The target is the regulatory protein RecX from Clostridium acetobutylicum. Its binding site is a mostly helical surface, rich in lysine and arginine, with a few aromatic side chains among them.

Target sequence: MEENTITKIEAQKKKKDRVNVYIDNEYSFSCNTELIYIHGLKKGKVVDLDYLQDIIEEDNYLYAKSRALSFIEKTFKTEKEIRVKLREKEFNEKIIERVIEFLRKYDFVDDSRYAELYIKERINKQGKVKIKYGLIKKGINDSIIDEKLSKYSANNENYIEAMREVALKKFNNIAKRETDKLKIKRKLSSYLLGRGYSWSEIGEVLKEIFSENN

Starting 91-residue minibinder: MSEFLRKYSEDEMVEMGLAFMKANGLPSEAELERSYLVAEHAYEELEAELEALEADLEDGDEEIEEQIEDTEDKMEYIAVMMEAIVKALEQ

Co-folded model of the target and the binder:
């Protein structure tokens, strides 16, 4: 008997698309049934150990890719979210990187596009500081975040008007209960800080709100 | 808490928080970013609480008015802390 001979291939009871492969009468590995046919594995075949490792890695990659595609099916994800998901399923980093490369190649993941959509959805209701740290939590690169946020400045009339609307809505809410203008200004200032606006942005909006004549 | 807020301006409180972090060794960039996100989550929870209190407010309900003020004071403290973290990240 030659060493490293396939002695049995048997279907798994619960997973019809998977098989157990036995080498020299001992369980060796499991893989997708498709890989048995692709590689011509059968009882009596002598196999190279490096070749077996390649089969196992290919199976793991196909499985990880399937899990990643299922994860992104309903909603757009960042690379970090996909990596975290695959690590939770205990795939190794080599396999995870192959999956990420595949997803990038076919435009299934795009962190730059994710950041654009994230900002567009939030910029009219939140300040740039809050948006930035939300994107950092998602694992988006700082250079991408800063680039995408750079167009929302004092020179952007739509951005400034959106911030003014947020500030005026909160001002009117505070003024229902408070009549002291200095107290109103302080509560509004801290609110805008909590919404992620910068000191300079807040200062400009407060000048407009508290300097207008009736 | 309201006495502390009345004694110091927002700018003063931000600088006090920054000075405290510098005196104890600035946390790492990653630690500061995490702290900002934790503070942001706490701020959002208080904002939801404030909205619920405002919805329940009736004229002359001094207990709810006091709870609103306490919630607003907590929100100011957290907002100041968030700004101190931002300034520390700029170091």
């Amino acid at each position: 008997m030659e060493e490293n001979t396939i002695t049995k291939i048997e279907a798994q009871k619960k997973k019809k698309d998977r098989v157990n492969v036995y080498i020299d009468n001992e369980y060796s590995f499991s893989c997708n049934t498709e890989l048995i046919y692709i590689h011509g594995l059968k009882k009596g075949k002598v196999v190279d150990l490096d070749y077996l490792q390649d089969i196992i890695e290919e199976d793991n990659y196909l499985y990880a890719k399937s899990r990643a595609l299922s994860f992104i099916e309903k909603t757009f994800k960042t690379e970090k979210e996909i990596r975290v998901k695959l690590r939770e399923k205990e795939f190794n980093e080599k396999i995870i990187e192959r999956v990420i490369e595949f997803l990038r190649k076919y435009d299934f993941v795009d962190d730059s596009r994710y950041a654009e959509l994230y900002i567009k959805e939030r910029i009219n209701k939140q300040g740039k500081v809050k948006i930035k740290y939300g994107l950092i939590k998602k694992g988006i690169n700082d250079s991408i975040i800063d680039e995408k946020l750079s167009k929302y400045s004092a020179n952007n009339e739509n951005y400034i008007e959106a911030m003014r609307e947020v500030a005026l809505k909160k001002f009117n809410n505070i003024a229902k209960r408070e009549t002291d203008k200095l107290k109103i200004k302080r509560k509004l200032s801290s609110y805008l800080l909590g919404r992620g606006y910068s000191w300079s942005e807040i200062g400009e909006v407060l000048k407009e709100i508290f300097s207008e004549n009736n | 808490m309201s006495e502390f807020l009345r004694k110091y301006s927002e700018d003063e409180m931000v600088e006090m928080g920054l000075a405290f972090m510098k005196a104890n060794g600035l946390p790492s960039e990653a630690e500061l970013e995490r702290s900002y996100l934790v503070a942001e989550h706490a701020y959002e929870e208080l904002e939801a609480e404030l909205e619920a209190l405002e919805a329940d407010l009736e004229d002359g309900d001094e207990e709810i008015e006091e709870q609103i003020e306490d919630t607003e004071d907590k929100m100011e403290y957290i907002a100041v802390m968030m700004e101190a973290i931002v300034k520390a990240l700029e170091q």

One part of the site includes target K130, Y133, K137 and D142, and faces binder helix 3. The other runs from target R177 to W199 and meets binder helices 3 and 4 and the N-terminal region. All structures and binding effects described here are computed with a model rather than measured. Every edit is made in the binder, and each step is compared with the current lead, initially the starting design.

The first step combines S9T, D11E and E29K and is favored by the calculation. Positions 9 and 11 still only graze the target. In helix 3, K29 replaces a like-charge approach to target D142 with a salt bridge, a plausible but unisolated source of the gain. All three edits are carried forward.

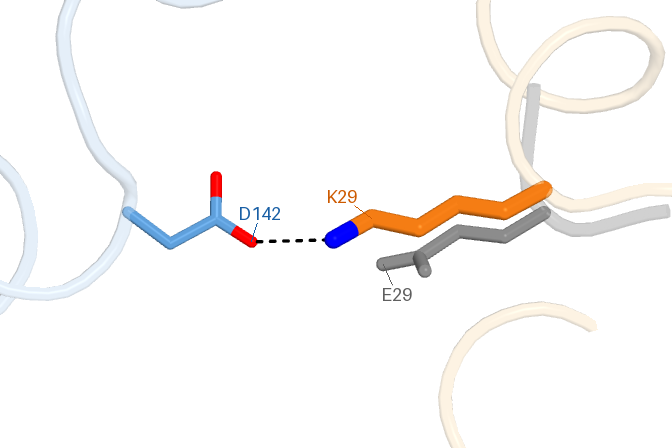
E29K beside target D142, with the old side chain in gray, the new one in orange and the target in blue. In every panel, a dashed line is a polar contact in that particular model; the text follows the consensus of the predictions, so the two can differ.

T9E with I68W is predicted to destabilize the complex severely. W68, in helix 4, rests against target R177, which loses its salt bridges to binder E54 and E72. The indole may displace the arginine, although E9 could also contribute.

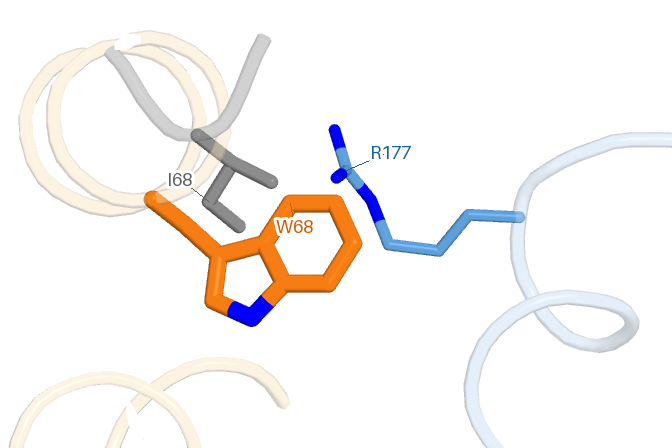
I68W next to target R177.

L5A, Y43T and V86Y together are strongly disfavored. Binder residues 5 and 8 lose their backbone hydrogen bonds to target R186, while the short T43 gives up the bond to target Y191 and scarcely reaches G194. New packing of Y86 against target V129 and Y133 apparently cannot compensate.

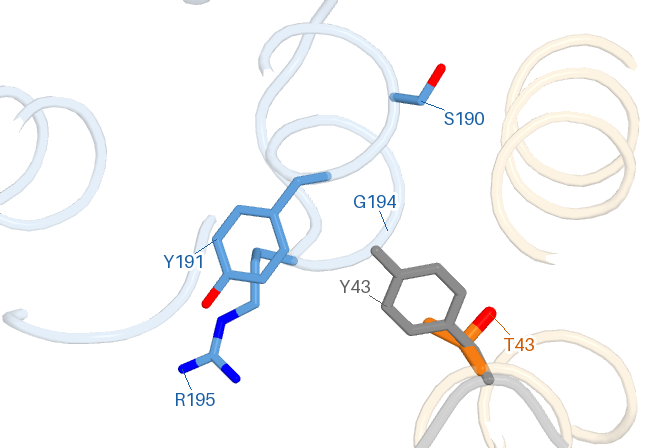
Y43T with target S190, Y191, G194 and R195.

E47W, I68A and E72W leave the prediction essentially unchanged. Salt bridges to target R177, K187 and R195 give way to tryptophan packing around K187, Y191 and R195, which suggests an even trade. The current lead is kept.

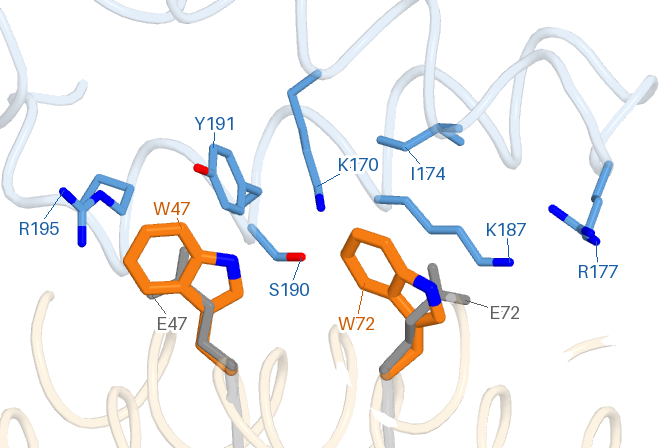
E72W and E47W among target K170, I174, R177, K187, Y191 and R195.

The calculation strongly disfavors L5E with L89M. M89 lies against target Y133 as leucine does, but binder residues 5 and 8 again lose their backbone bonds to target R186. This points to the helix 1 edit as the likelier cause.

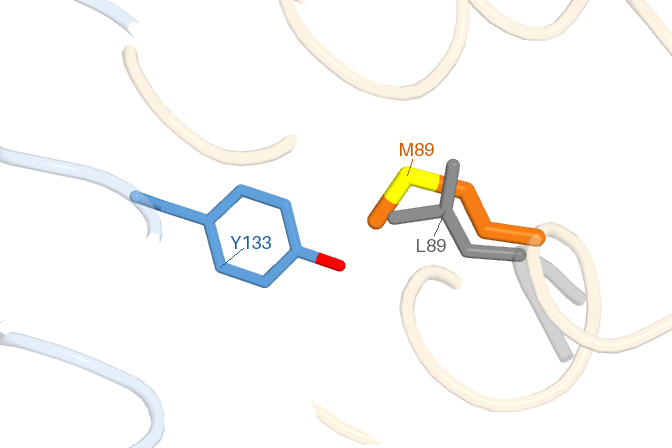
L89M beside target Y133.

A large destabilization is predicted for T9Y, E44D and A79N. D44 keeps the salt bridge to target K130, and N79, in helix 4, trades packing against target L193 for hydrogen bonds to S190. The binder's N-terminal contacts rearrange and its backbone bonds to target R186 disappear, which may outweigh the new bonds.

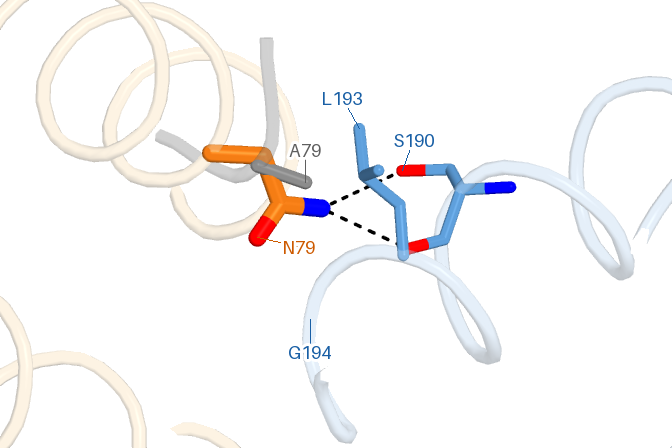
A79N with target S190, L193 and G194.

E40K alone is disfavored. This helix 3 residue still touches target K130, but their salt bridge is gone, as is the hydrogen bond from binder E47 to target Y191. Placing a positive charge beside a lysine probably contributes to the penalty.

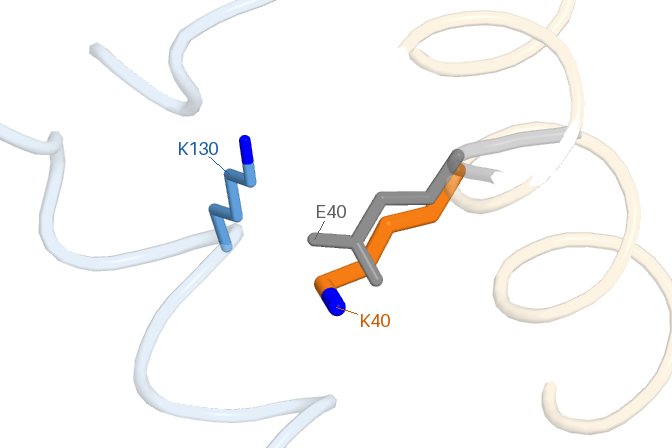
E40K next to target K130.

E10P, L37A and V80A are neutral in the calculation and are not retained. P10 loses the hydrogen bonds to target S189 and S190, A37 withdraws from target Y133, and A80 gives up a marginal contact. These interactions appear dispensable in this combination.

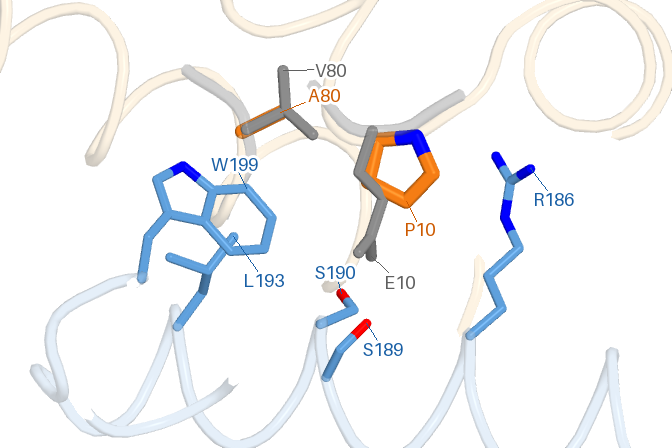
E10P and V80A near target R186, S189, S190, L193 and W199.

T9W with A79I is heavily disfavored. The model cannot place the binder reliably, so no contacts are available to explain the result.

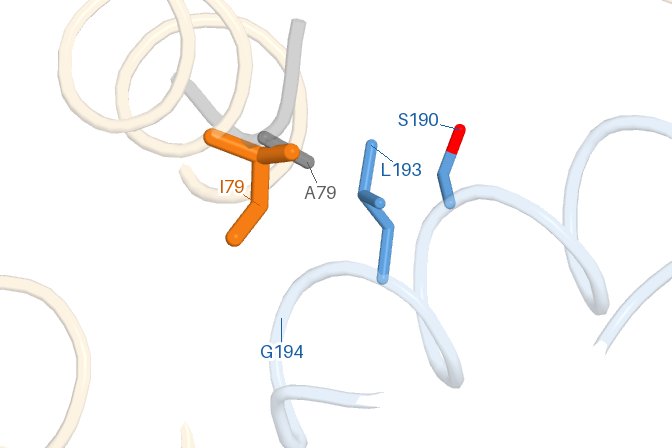
A79I with target S190, L193 and G194.

The single edit E40W is predicted to destabilize the complex. The indole lies against target K130 and G134 but cannot form the salt bridge to K130. Its bulk may also suit this spot poorly, despite the added contact.

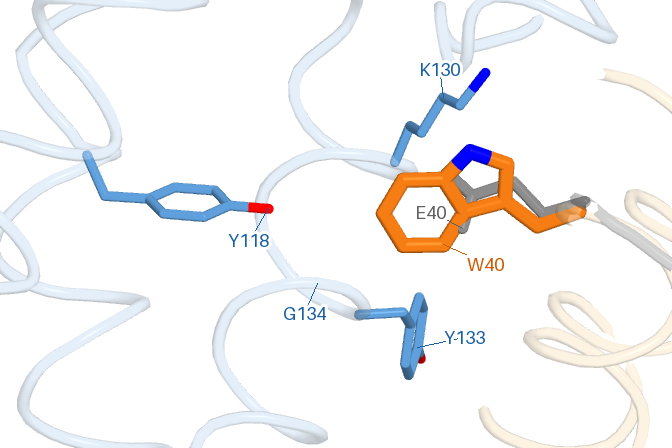
E40W among target Y118, K130, Y133 and G134.

Y43N with A79Q is strongly disfavored by the calculation. N43 loses the ring's packing against target G194 and the bond to Y191, while Q79 reaches target S190 and G194. Farther away, binder E33 leaves target Y133 and I136, suggesting that helix 3 sits differently.

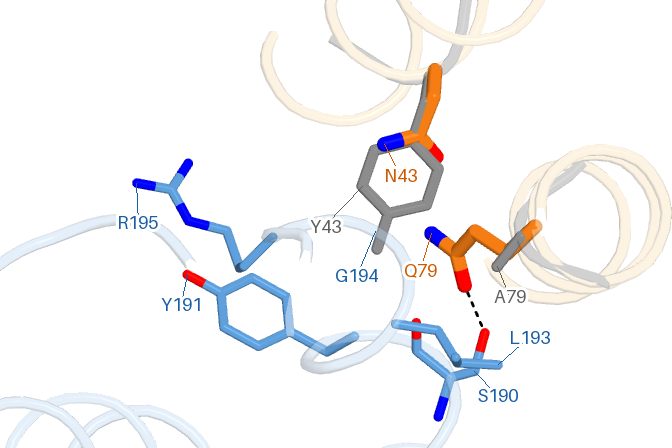
A79Q and Y43N around target S190, Y191, L193 and G194.

No appreciable change is predicted for E10A, K29D and E83R, and the current lead stands. The salt bridge to target D142 and the hydrogen bonds from position 10 are lost, while R83 bonds to the backbone of target L193 and Y197. Gains may offset losses, or the lost contacts may matter little.

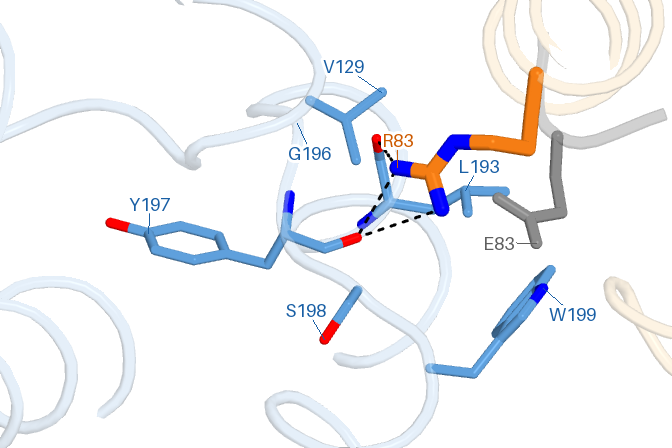
E83R with target V129, L193, Y197 and W199.

E10M is slightly favored and joins the current lead. This helix 2 residue exchanges its hydrogen bonds for packing across target R186, S189, S190 and W199. A flexible nonpolar chain seems to fit between the arginine and the indole at least as well as a carboxylate.

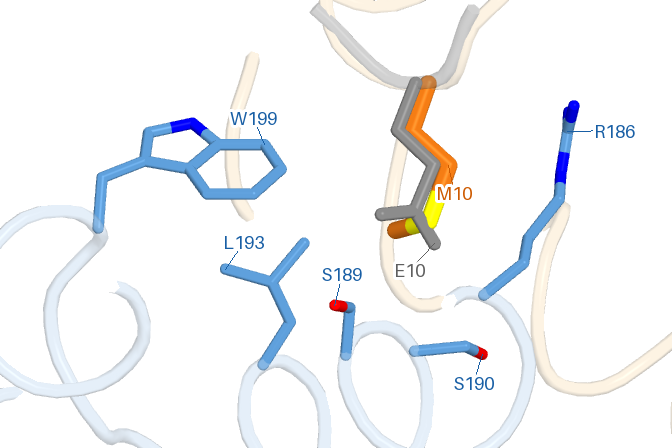
E10M among target R186, S189, S190 and W199.

Pairing E54Y with A79L is predicted to destabilize the complex greatly. Y54 replaces the salt bridge to target R177 with a hydrogen bond. L79 touches more of the target, yet binder M10 loses contact with target R186 and S189, so the leucine may be propping the surfaces apart.

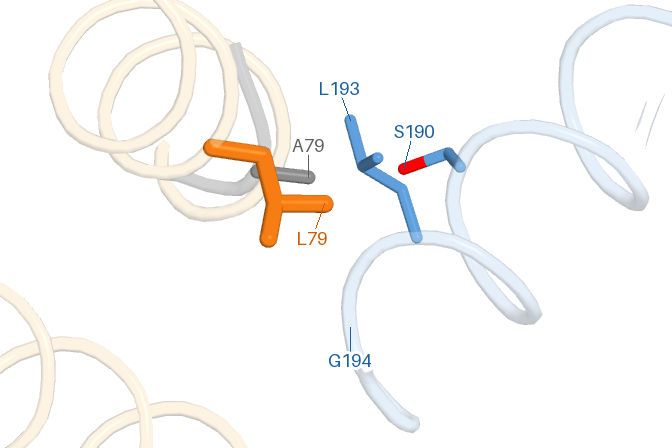
A79L with target S190, L193 and G194.

E40S with Y43F is predicted to stabilize the complex slightly, and both edits are kept. S40 forms a hydrogen bond to target K130. F43 loses the bond to the backbone of target Y191 but sits against Y191 and G194, suggesting that the ring matters more than the hydroxyl. Neither edit can be credited alone.

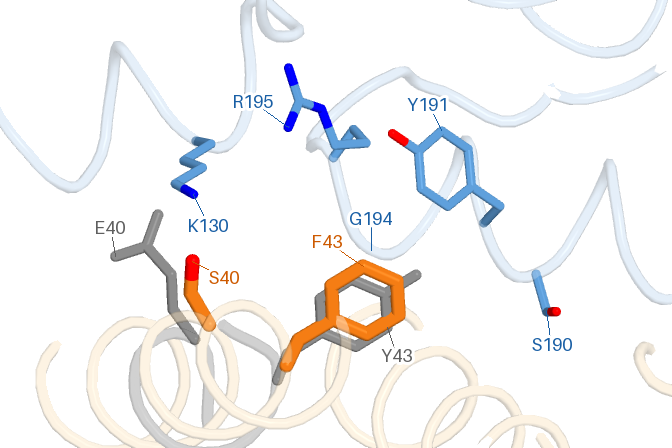
Y43F and E40S near target K130, Y191 and G194.

The calculation is indifferent to L5K, M10P and A79S, which are not carried forward. K5 preserves the backbone bond to target R186, and P10 contacts only that arginine. The small S79 keeps alanine's packing and adds a bond to the backbone of target S190.

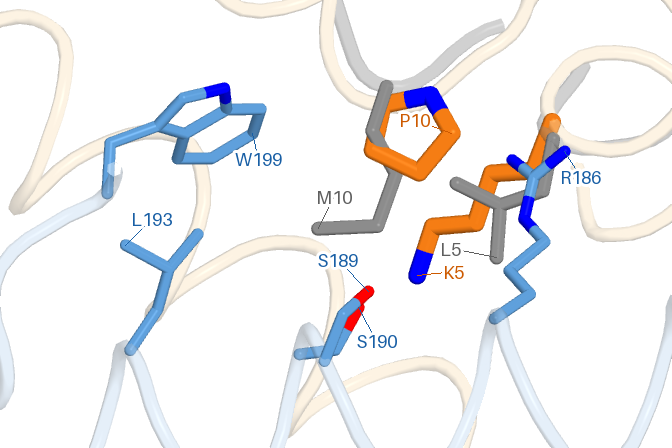
M10P and L5K with target R186, S189, S190 and W199.

Y8I makes little predicted difference, so the lead is unchanged. This loop residue still forms its backbone hydrogen bond to target R186, which apparently does not require an aromatic side chain.

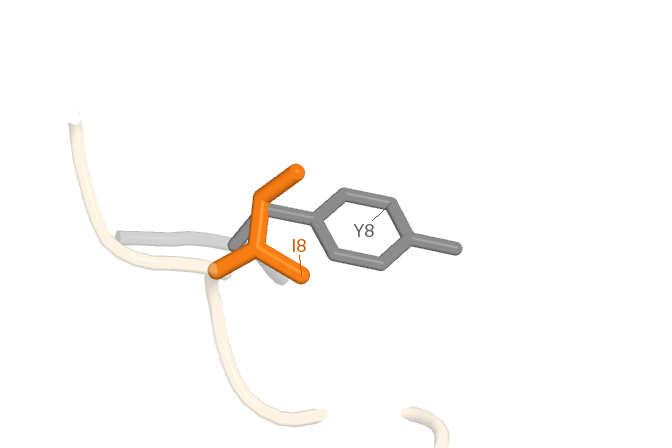
Y8I, with no target residue close enough to be drawn.

The reversal M10E is neither favored nor disfavored, and methionine stays. Hydrogen bonds to target S189 and S190 return as packing against W199 is lost. The earlier advantage of methionine therefore looks marginal.

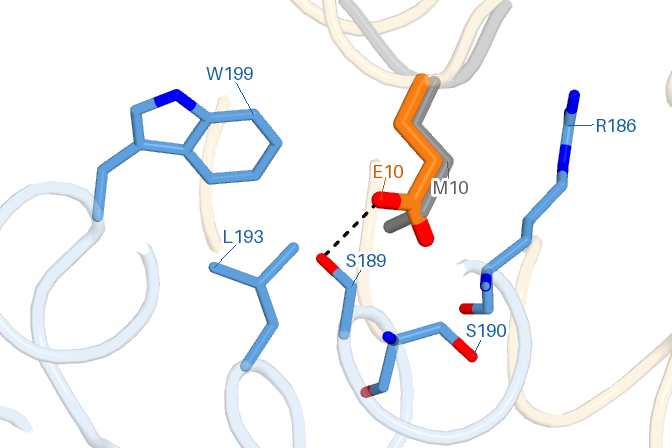
M10E among target R186, S189, S190 and W199.

The best design in the series carries S9T, E10M, D11E, E29K, E40S and Y43F. The calculation strongly favors it over the start and models its interface with confidence.

Final sequence: MSEFLRKYTMEEMVEMGLAFMKANGLPSKAELERSYLVASHAFEELEAELEALEADLEDGDEEIEEQIEDTEDKMEYIAVMMEAIVKALEQ

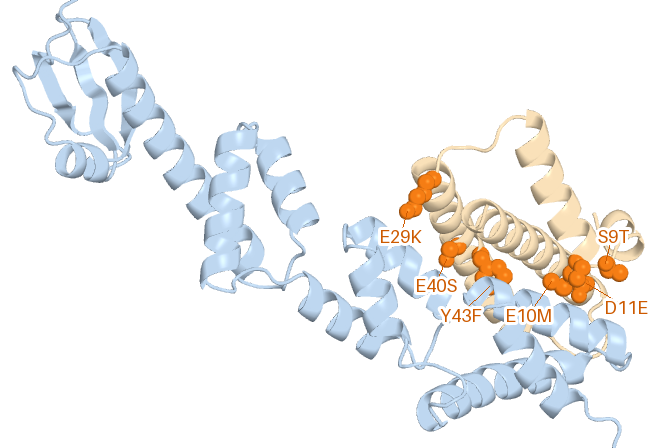
The final complex, with the target in pale blue, the binder in pale orange and side chains that differ from the start as orange spheres.

Against RecX, the predictions favor an aromatic ring at binder position 43 and a small residue, alanine or serine, at 79, both facing the target stretch from S190 to G194. They also favor backbone bonds from binder positions 5 and 8 to target R186, which persist with leucine or lysine at 5. Binder Y36 and L89 cover target Y133, and glutamates at 44, 47, 54, 69, 72 and 76 meet the target's basic residues, although aromatic packing can apparently substitute at 47 and 72. Position 40 suits a polar partner for target K130, either glutamate or serine. Lysine at 29 and methionine at 10 are softer preferences.

The predictions argue against lysine or tryptophan at 40. They also disfavor designs with larger side chains at 79, short polar ones at 43, alanine or glutamate at 5, glutamate or aromatics at 9, and aromatics at 54 or 68, though each of these is seen only alongside other edits.